# Designing a minibinder against an Aeromonas DUF4154 domain-containing protein

Target sequence: MDKPPSHRLVAGILALGLTSVLPSQTQACGYDMLVGDPFALAWPGTLDIAIATAGAISAKTIDPIPALTGGEGFVRAQQWLLQLKDQLQRADQPGGFSILLVDSGLWSKMRGKEVLLLQLHSPSPTPRDRVVLVSEAGLNALLTRQISVDQALRLGVLSLPQDPDHQLGPHLRQALAPTDADSSKTG

Starting binder: DLSERYRRLLRRIRRQVRAYARRRGYRDPRIQPRRDGTLFVEFTDPNGKRFRLIIDLDGGFFFRAV

Structure prediction before any mutation:
Amino acid sequence: MDKPPSHRLVAGILALGLTSVLPSQTQACGYDMLVGDPFALAWPGTLDIAIATAGAISAKTIDPIPALTGGEGFVRAQQWLLQLKDQLQRADQPGGFSILLVDSGLWSKMRGKEVLLLQLHSPSPTPRDRVVLVSEAGLNALLTRQISVDQALRLGVLSLPQDPDHQLGPHLRQALAPTDADSSKTG
Amino acid sequence: DLSERYRRLLRRIRRQVRAYARRRGYRDPRIQPRRDGTLFVEFTDPNGKRFRLIIDLDGGFFFRAV
């Protein structure tokens, strides 16, 4: 009588849980949050970036972005991060870092040295990681050259709270500067 | 229970907003809870211009600048 029920199908479901072998230390982000303290889930200083971004939009220094939530917001965030990766890839030796999109609490990581790989929903950074904090409007403004990296830092829409080898700032400035590579090769 | 969690969050946000206003020389910080679960956070900048951000406590993003 205690011969098993059809629990072998349950075992198949457990086998599909192989994806749970990956570390599950990803923090909730705003695109899939239900309730929470948005600034307790984020890095110190993220409320400052939010306030600075509102001020910069009010002053018309950067453009506003439409509010999006859920899957649509995540897809847009992914597109911006892929654009950032592509612009960094055009520069020489960008190096890896962790980046927080403050609006949603989405941690991502650019991995590699010469060839970058984007990891979405990455773990929180360690004390040795290079760290970038930026608003979505700030990132869009950087990618579209509305502002330079130096302007974004002065406005407070971008912050580099960890740059242990002091190379992250210069690499971002190089990657996001207007390109002039043709002038060094006759145009 | 959720009501008390919400009140604790408001107190924390209010403290941070006031600290930021002091650091940046902003004036008249205001925090207005809304029925839809958002907070309107407003400041007067050093040039006298009023600006606002919206913090979404219930969901799809942490804040929106307007």
């Amino acid at each position: 009588m205690d011969k098993p029920p059809s629990h072998r199908l349950v075992a198949g479901i457990l086998a599909l849980g192989l994806t749970s072998v990956l570390p599950s230390q990803t923090q909730a982000c705003g695109y899939d949050m239900l309730v929470g303290d948005p600034f307790a889930l984020a890095w110190p200083g993220t409320l400052d970036i939010a306030i600075a971004t509102a001020g910069a939009i009010s002053a018309k220094t950067i453009d506003p972005i439409p509010a999006l939530t859920g899957g649509e917001g995540f897809v847009r965030a992914q597109q911006w991060l892929l654009q950032l990766k592509d612009q960094l890839q055009r520069a020489d030796q960008p190096g890896g870092f962790s980046i927080l999109l403050v609006d949603s609490g989405l941690w991502s990581k650019m991995r590699g040295k010469e060839v970058l790989l984007l990891q979405l929903h990455s773990p929180s950074p360690t004390p040795r990681d290079r760290v970038v904090l930026v608003s979505e409007a700030g990132l869009n403004a950087l990618l579209t050259r509305q502002i330079s990296v130096d302007q974004a830092l002065r406005l407070g829409v971008l912050s580099l709270p960890q740059d242990p080898d002091h190379q992250l700032g210069p690499h971002l400035r190089q990657a996001l500067a207007p390109t002039d590579a043709d002038s060094s090769k006759t145009g | 229970d959720l009501s008390e969690r919400y009140r604790r969050l408001l107190r924390r946000i209010r403290r941070q907003v006031r600290a930021y206003a002091r650091r940046r020389g902003y004036r008249d910080p205001r925090i207005q809870p809304r029925r839809d679960g958002t907070l309107f956070v407003e400041f007067t900048d050093p040039n006298g211009k009023r600006f606002r951000l919206i913090i979404d406590l219930d969901g799809g993003f942490f804040f929106r600048a307007v």

Every structure and outcome here reflects a computational prediction of the interface, not a laboratory measurement.

## The binder's sheet and first helix

If our budget covers only variants predicted to improve binding, does the binder replacement F51V qualify? It doesn't; predicted binding goes down. From the third strand, F51 lies across A54, G55 and S58 of a target helix. Valine keeps A54 and G55 but falls short of S58, suggesting that this surface needs a broad side chain to cover it. The starting binder remains the working design, against which each trial is judged.

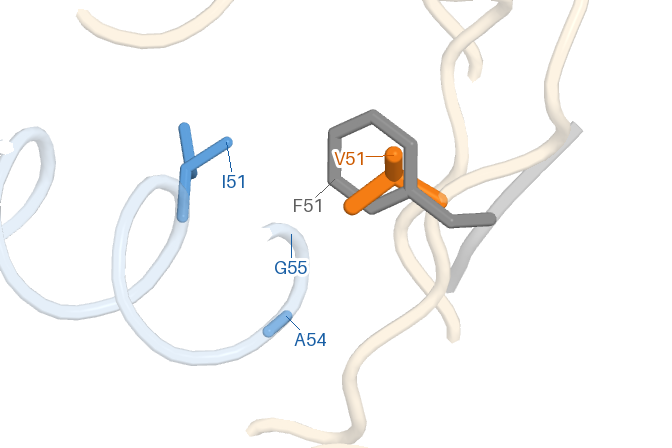
F51V beside target I51, A54 and G55, with the old side chain gray, the new one orange and the target blue. Dashes in these pictures mark polar contacts in a single prediction; some don't hold up in repeat predictions, and the text doesn't count them.

What does V17K+D58T do to the interaction with the target? It is predicted to loosen it greatly. V17, in the binder's first helix, only grazes target L47, and D58, in a loop, only grazes target M33. The variant cannot be placed reliably on the target. A charge replacing valine might disturb the binder's own packing, but we cannot separate the two replacements.

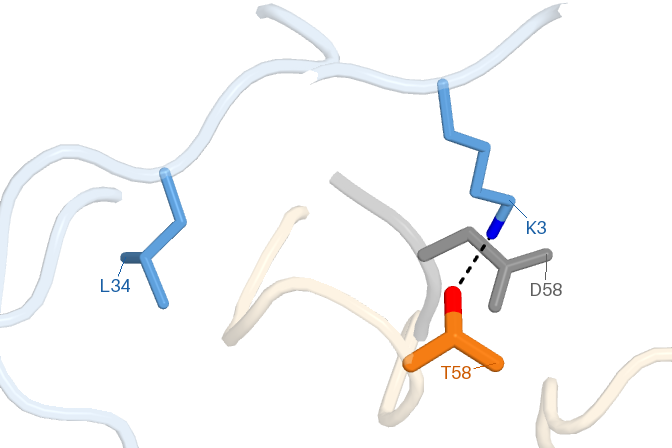
D58T with target K3 and L34.

Is the interaction likely to be reinforced by R12I? No, it is likely left as is. In the first helix, R12 forms a salt bridge with target D37, whereas isoleucine finds no lasting partner. The binder also moves, and its I55 leaves target F39. This salt bridge appears dispensable.

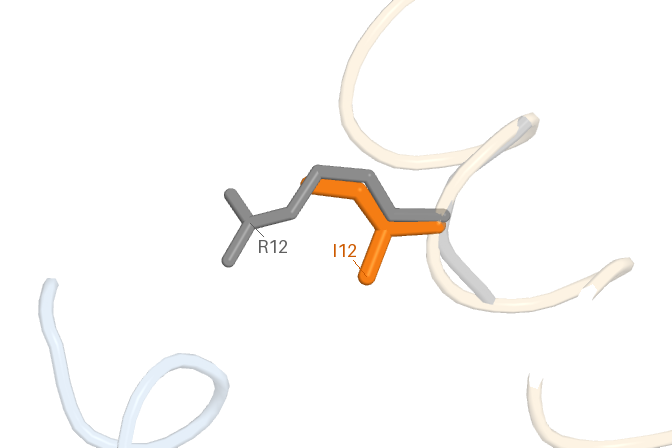
R12I, with no target residue near enough to be drawn.

## Along the binder's loops, helix and strands

Does F62W earn a place in our budget? It doesn't; predicted binding is flat. The binder's loop residue F62 rests against target P38 and makes a backbone hydrogen bond with target D103. Tryptophan preserves that bond and, as the binder repositions, trades P38 for side-chain contact with target T69, D103 and S104. A larger ring seems to fit without adding anything.

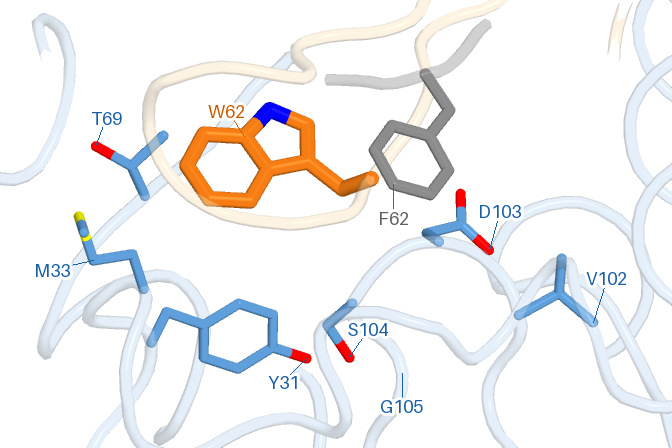
F62W among target Y31, T69, D103 and S104.

How does Q16S affect the interaction? It loosens it in the prediction. Q16 reaches from the first helix to lie against target L47, which the shorter serine hardly meets. Meanwhile, binder L9 gains target F39 and binder I55 loses it. Glutamine's carbon chain may provide useful cover for the leucine, despite its polar tip.

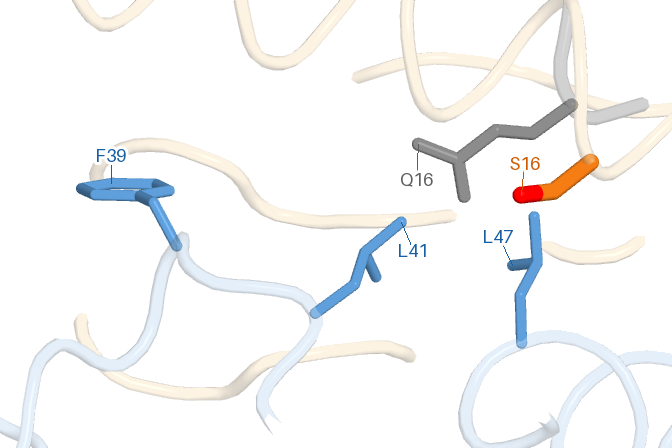
Q16S near target F39, L41 and L47.

Should we expect K49R+L53R to reinforce the interaction? No, it is likely to be severely undermined. Both positions are on the third strand, where K49 hydrogen-bonds to the backbone of target S58 and L53 nestles against target A50, I51 and A54. No trustworthy arrangement emerges for the variant. Burying arginine in that nonpolar patch is a plausible cause, though neither replacement is tried alone.

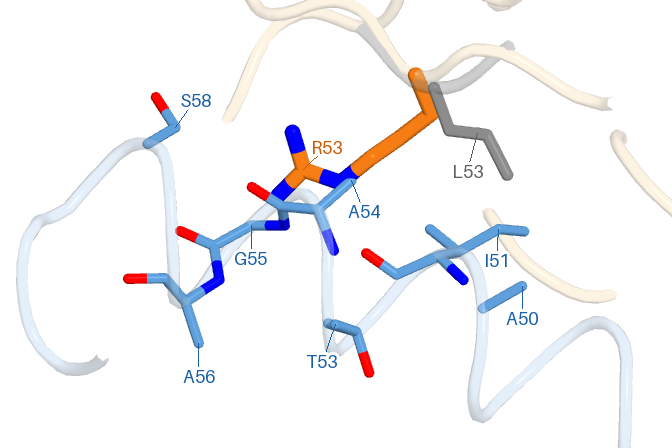
L53R overlaid on the earlier pose, beside target A50, I51 and A54.

Does F61V make the cut? It does; predicted binding goes up. In this binder loop, phenylalanine contacts target T69, while valine settles against target Y31 and D103. The compact, branched side chain may fit better between these target loops. F61V joins the working design.

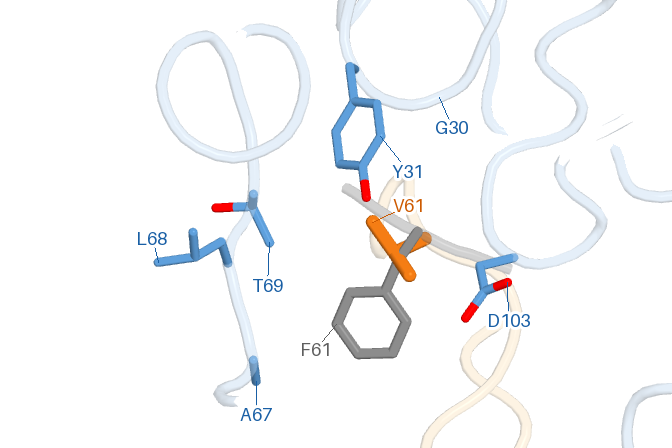
F61V with target Y31, T69 and D103.

What happens to the interaction with F62A+F63I? It is predicted to loosen. Alanine gives up F62's contacts with target P38, D103 and S104, along with the backbone bond to D103. On the fourth strand, isoleucine keeps F63's target partners A50, T53 and D103 but exchanges V102 for A54. Binder V61 leaves target Y31, picking up F39 and a backbone bond to D103. Lost aromatic surface may explain the decline, but we cannot say which ring matters more.

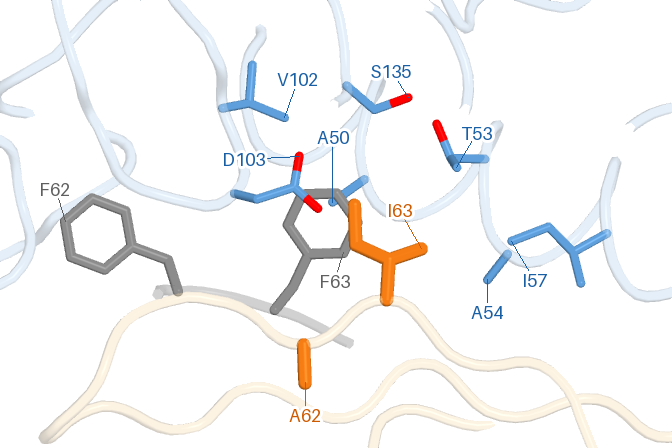
F62A+F63I with target A50, T53, V102 and D103.

## Around the binder's first helix and fourth strand

Is Y26R likely to strengthen the interaction? No, it is likely to weaken it greatly. Y26, in the loop after the first helix, merely brushes target I51, and arginine holds no contact. The binder moves, separating its Y20 from target A52, its R24 from the backbone of target L155, and its V61 from target Y31. Tyrosine's own contact hardly explains so large an effect; it may instead support the binder's shape.

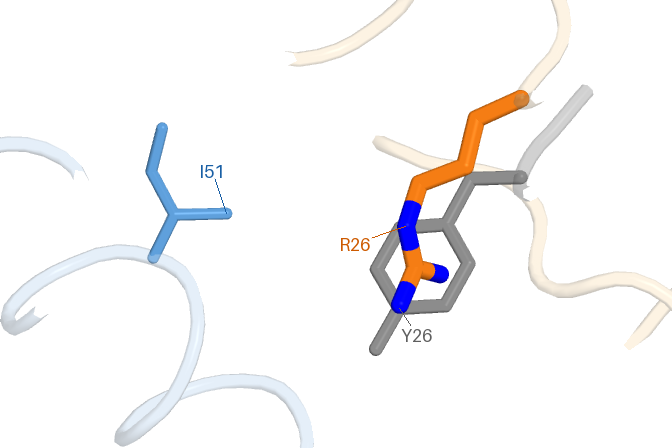
Y26R near target I51.

Can we justify spending on Q16W+Y20F, both in the first helix? We can't; predicted binding falls sharply. Tryptophan keeps target L47 and adds F39. Phenylalanine retains Y20's contacts with target D48 and I51 but swaps A52 for L47. The binder resettles, gaining contacts elsewhere while losing V61's contact with target Y31 and the hydrogen bonds from its R24 and K49. The bulky tryptophan may force this move, although this trial alone cannot show that.

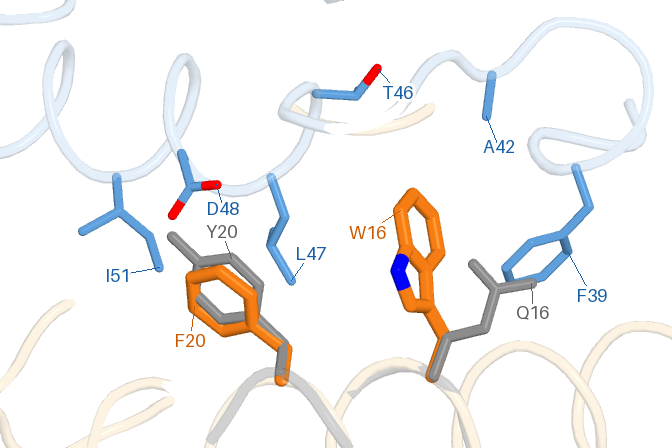
Q16W+Y20F with target F39, L47, D48 and I51.

What does A65K do to the interaction? It loosens the modelled interaction. On the fourth strand, A65 sits against target A54 and I57, while lysine keeps only I57. The binder is displaced, its V61 losing target Y31 and its F62 losing target P38. A long, charged side chain probably suits this close nonpolar contact poorly.

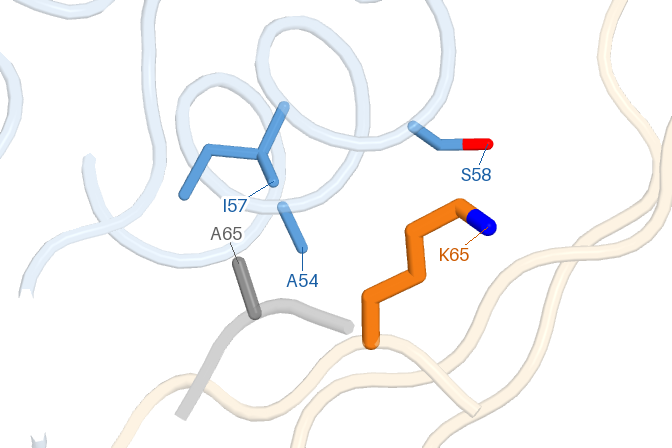
A65K beside target A54, I57 and S58.

Is the interaction likely to be reinforced by L9Q+I31V? Yes, it is likely reinforced. In the working design, L9 of the first helix has no consistent target partner. Glutamine lies against target D37 and hydrogen-bonds to it, as suits an amide beside a carboxylate. Binder position 31, on the first strand, makes no stable target contact either way, and binder F62 gains target V35. We cannot divide the credit, and both replacements enter the working design.

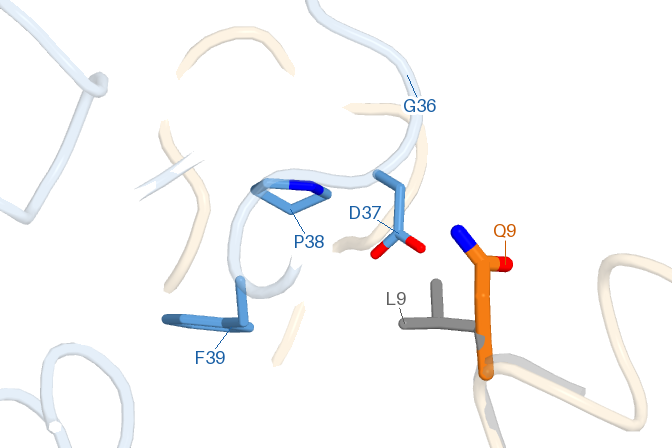
L9Q with target G36, D37, P38 and F39.

## Facing the target helix from L47 to S58

Does Y20F alone qualify for our budget? It doesn't; predicted binding is flat. Either ring contacts target D48, I51 and A52, so the hydroxyl seems unnecessary. This points toward tryptophan in the earlier Q16W+Y20F decline, though the working design has since changed. Binder A65 loses target I57 and binder Q9 loses its hydrogen bond at no evident cost, which cautions against crediting that bond alone for the L9Q+I31V gain.

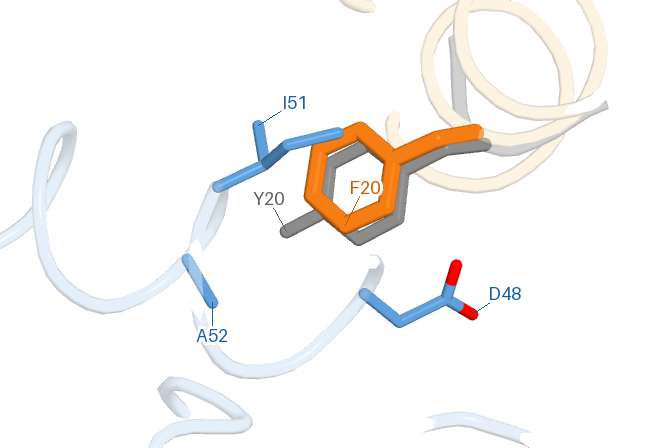
Y20F against target D48, I51 and A52.

What does Y20F+F51V do to the interaction? It is predicted to loosen it. Binder position 20 keeps its partners, but valine retains only target A54 and G55, giving up F51's reach to I51 and S58. Binder Q9 and K49 lose their hydrogen bonds, while binder R50 gains one to target S58 through the backbone. Since Y20F alone is neutral and F51V hurt earlier, the valine is the likely cause.

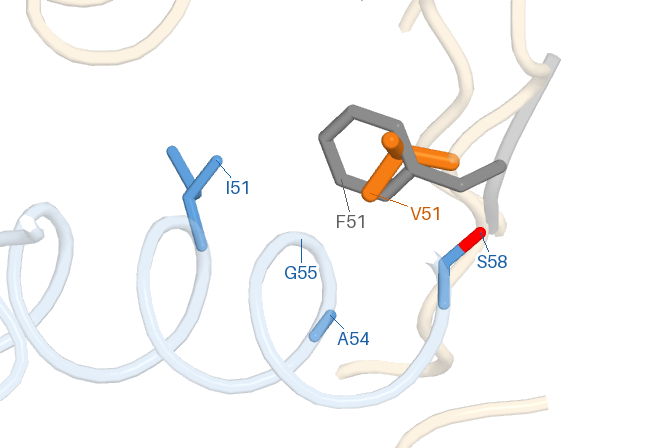
F51V with target I51, A54, G55 and S58.

Would K49I+F62T be expected to reinforce the interaction? No, it would likely undermine it. Isoleucine cannot make K49's hydrogen bond and scarcely reaches target S58. Threonine preserves the backbone bond to target D103 but loses F62's side-chain contacts with target V35, P38, F39, D103, S104 and G105, and the binder changes position. Either loss could matter, although both variants lacking a ring at position 62 fare worse.

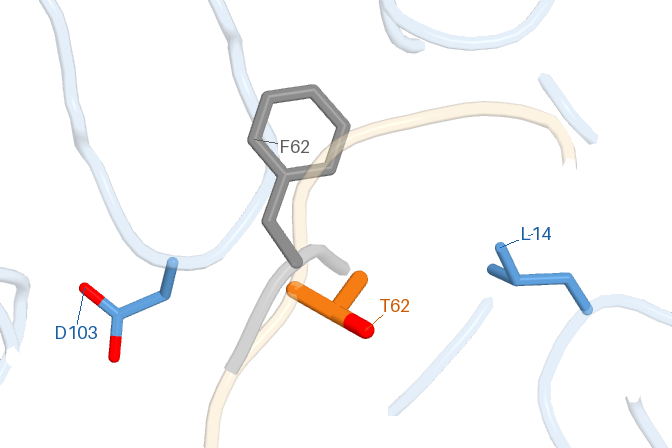
F62T with target L14 and D103.

## What this target wants

The best design overall carries L9Q+I31V+F61V and is predicted to bind better than the start, with a confidently modelled interface.

Final binder: DLSERYRRQLRRIRRQVRAYARRRGYRDPRVQPRRDGTLFVEFTDPNGKRFRLIIDLDGGVFFRAV

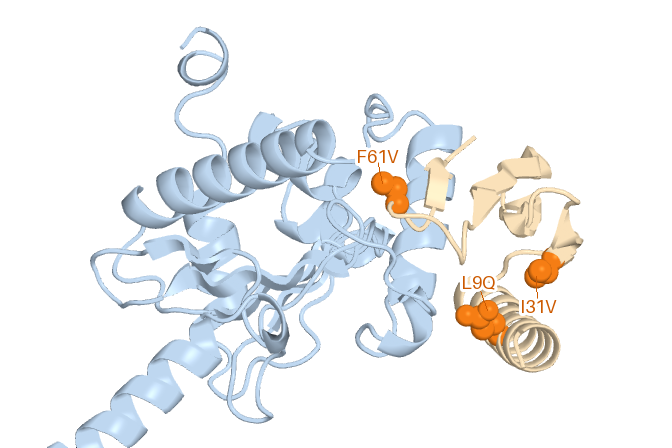
The final complex, with the target pale blue, the binder pale orange and the side chains changed from the start as orange spheres.

The predictions favor nonpolar cover along the target helix from L47 to S58. On the binder, that means a broad phenylalanine at 51, a small alanine at 65 and either tyrosine or phenylalanine at 20. L53 and F63 also line this surface and seem worth keeping, though they were changed only in pairs. Against target L47, glutamine at binder position 16 is favored over serine and probably tryptophan.

At the target loops around Y31 and D103, the predictions favor a compact valine at binder position 61 beside an aromatic residue at 62, whose backbone bonds to D103. Near target D37, they favor binder Q9, introduced together with V31, while R12's salt bridge appears optional.

They argue against shrinking the ring at binder position 51, and probably 62, and against positive charge at 26 or 65, and possibly at 17 or 53. Binder Y26 is worth preserving even though it makes little contact with the target.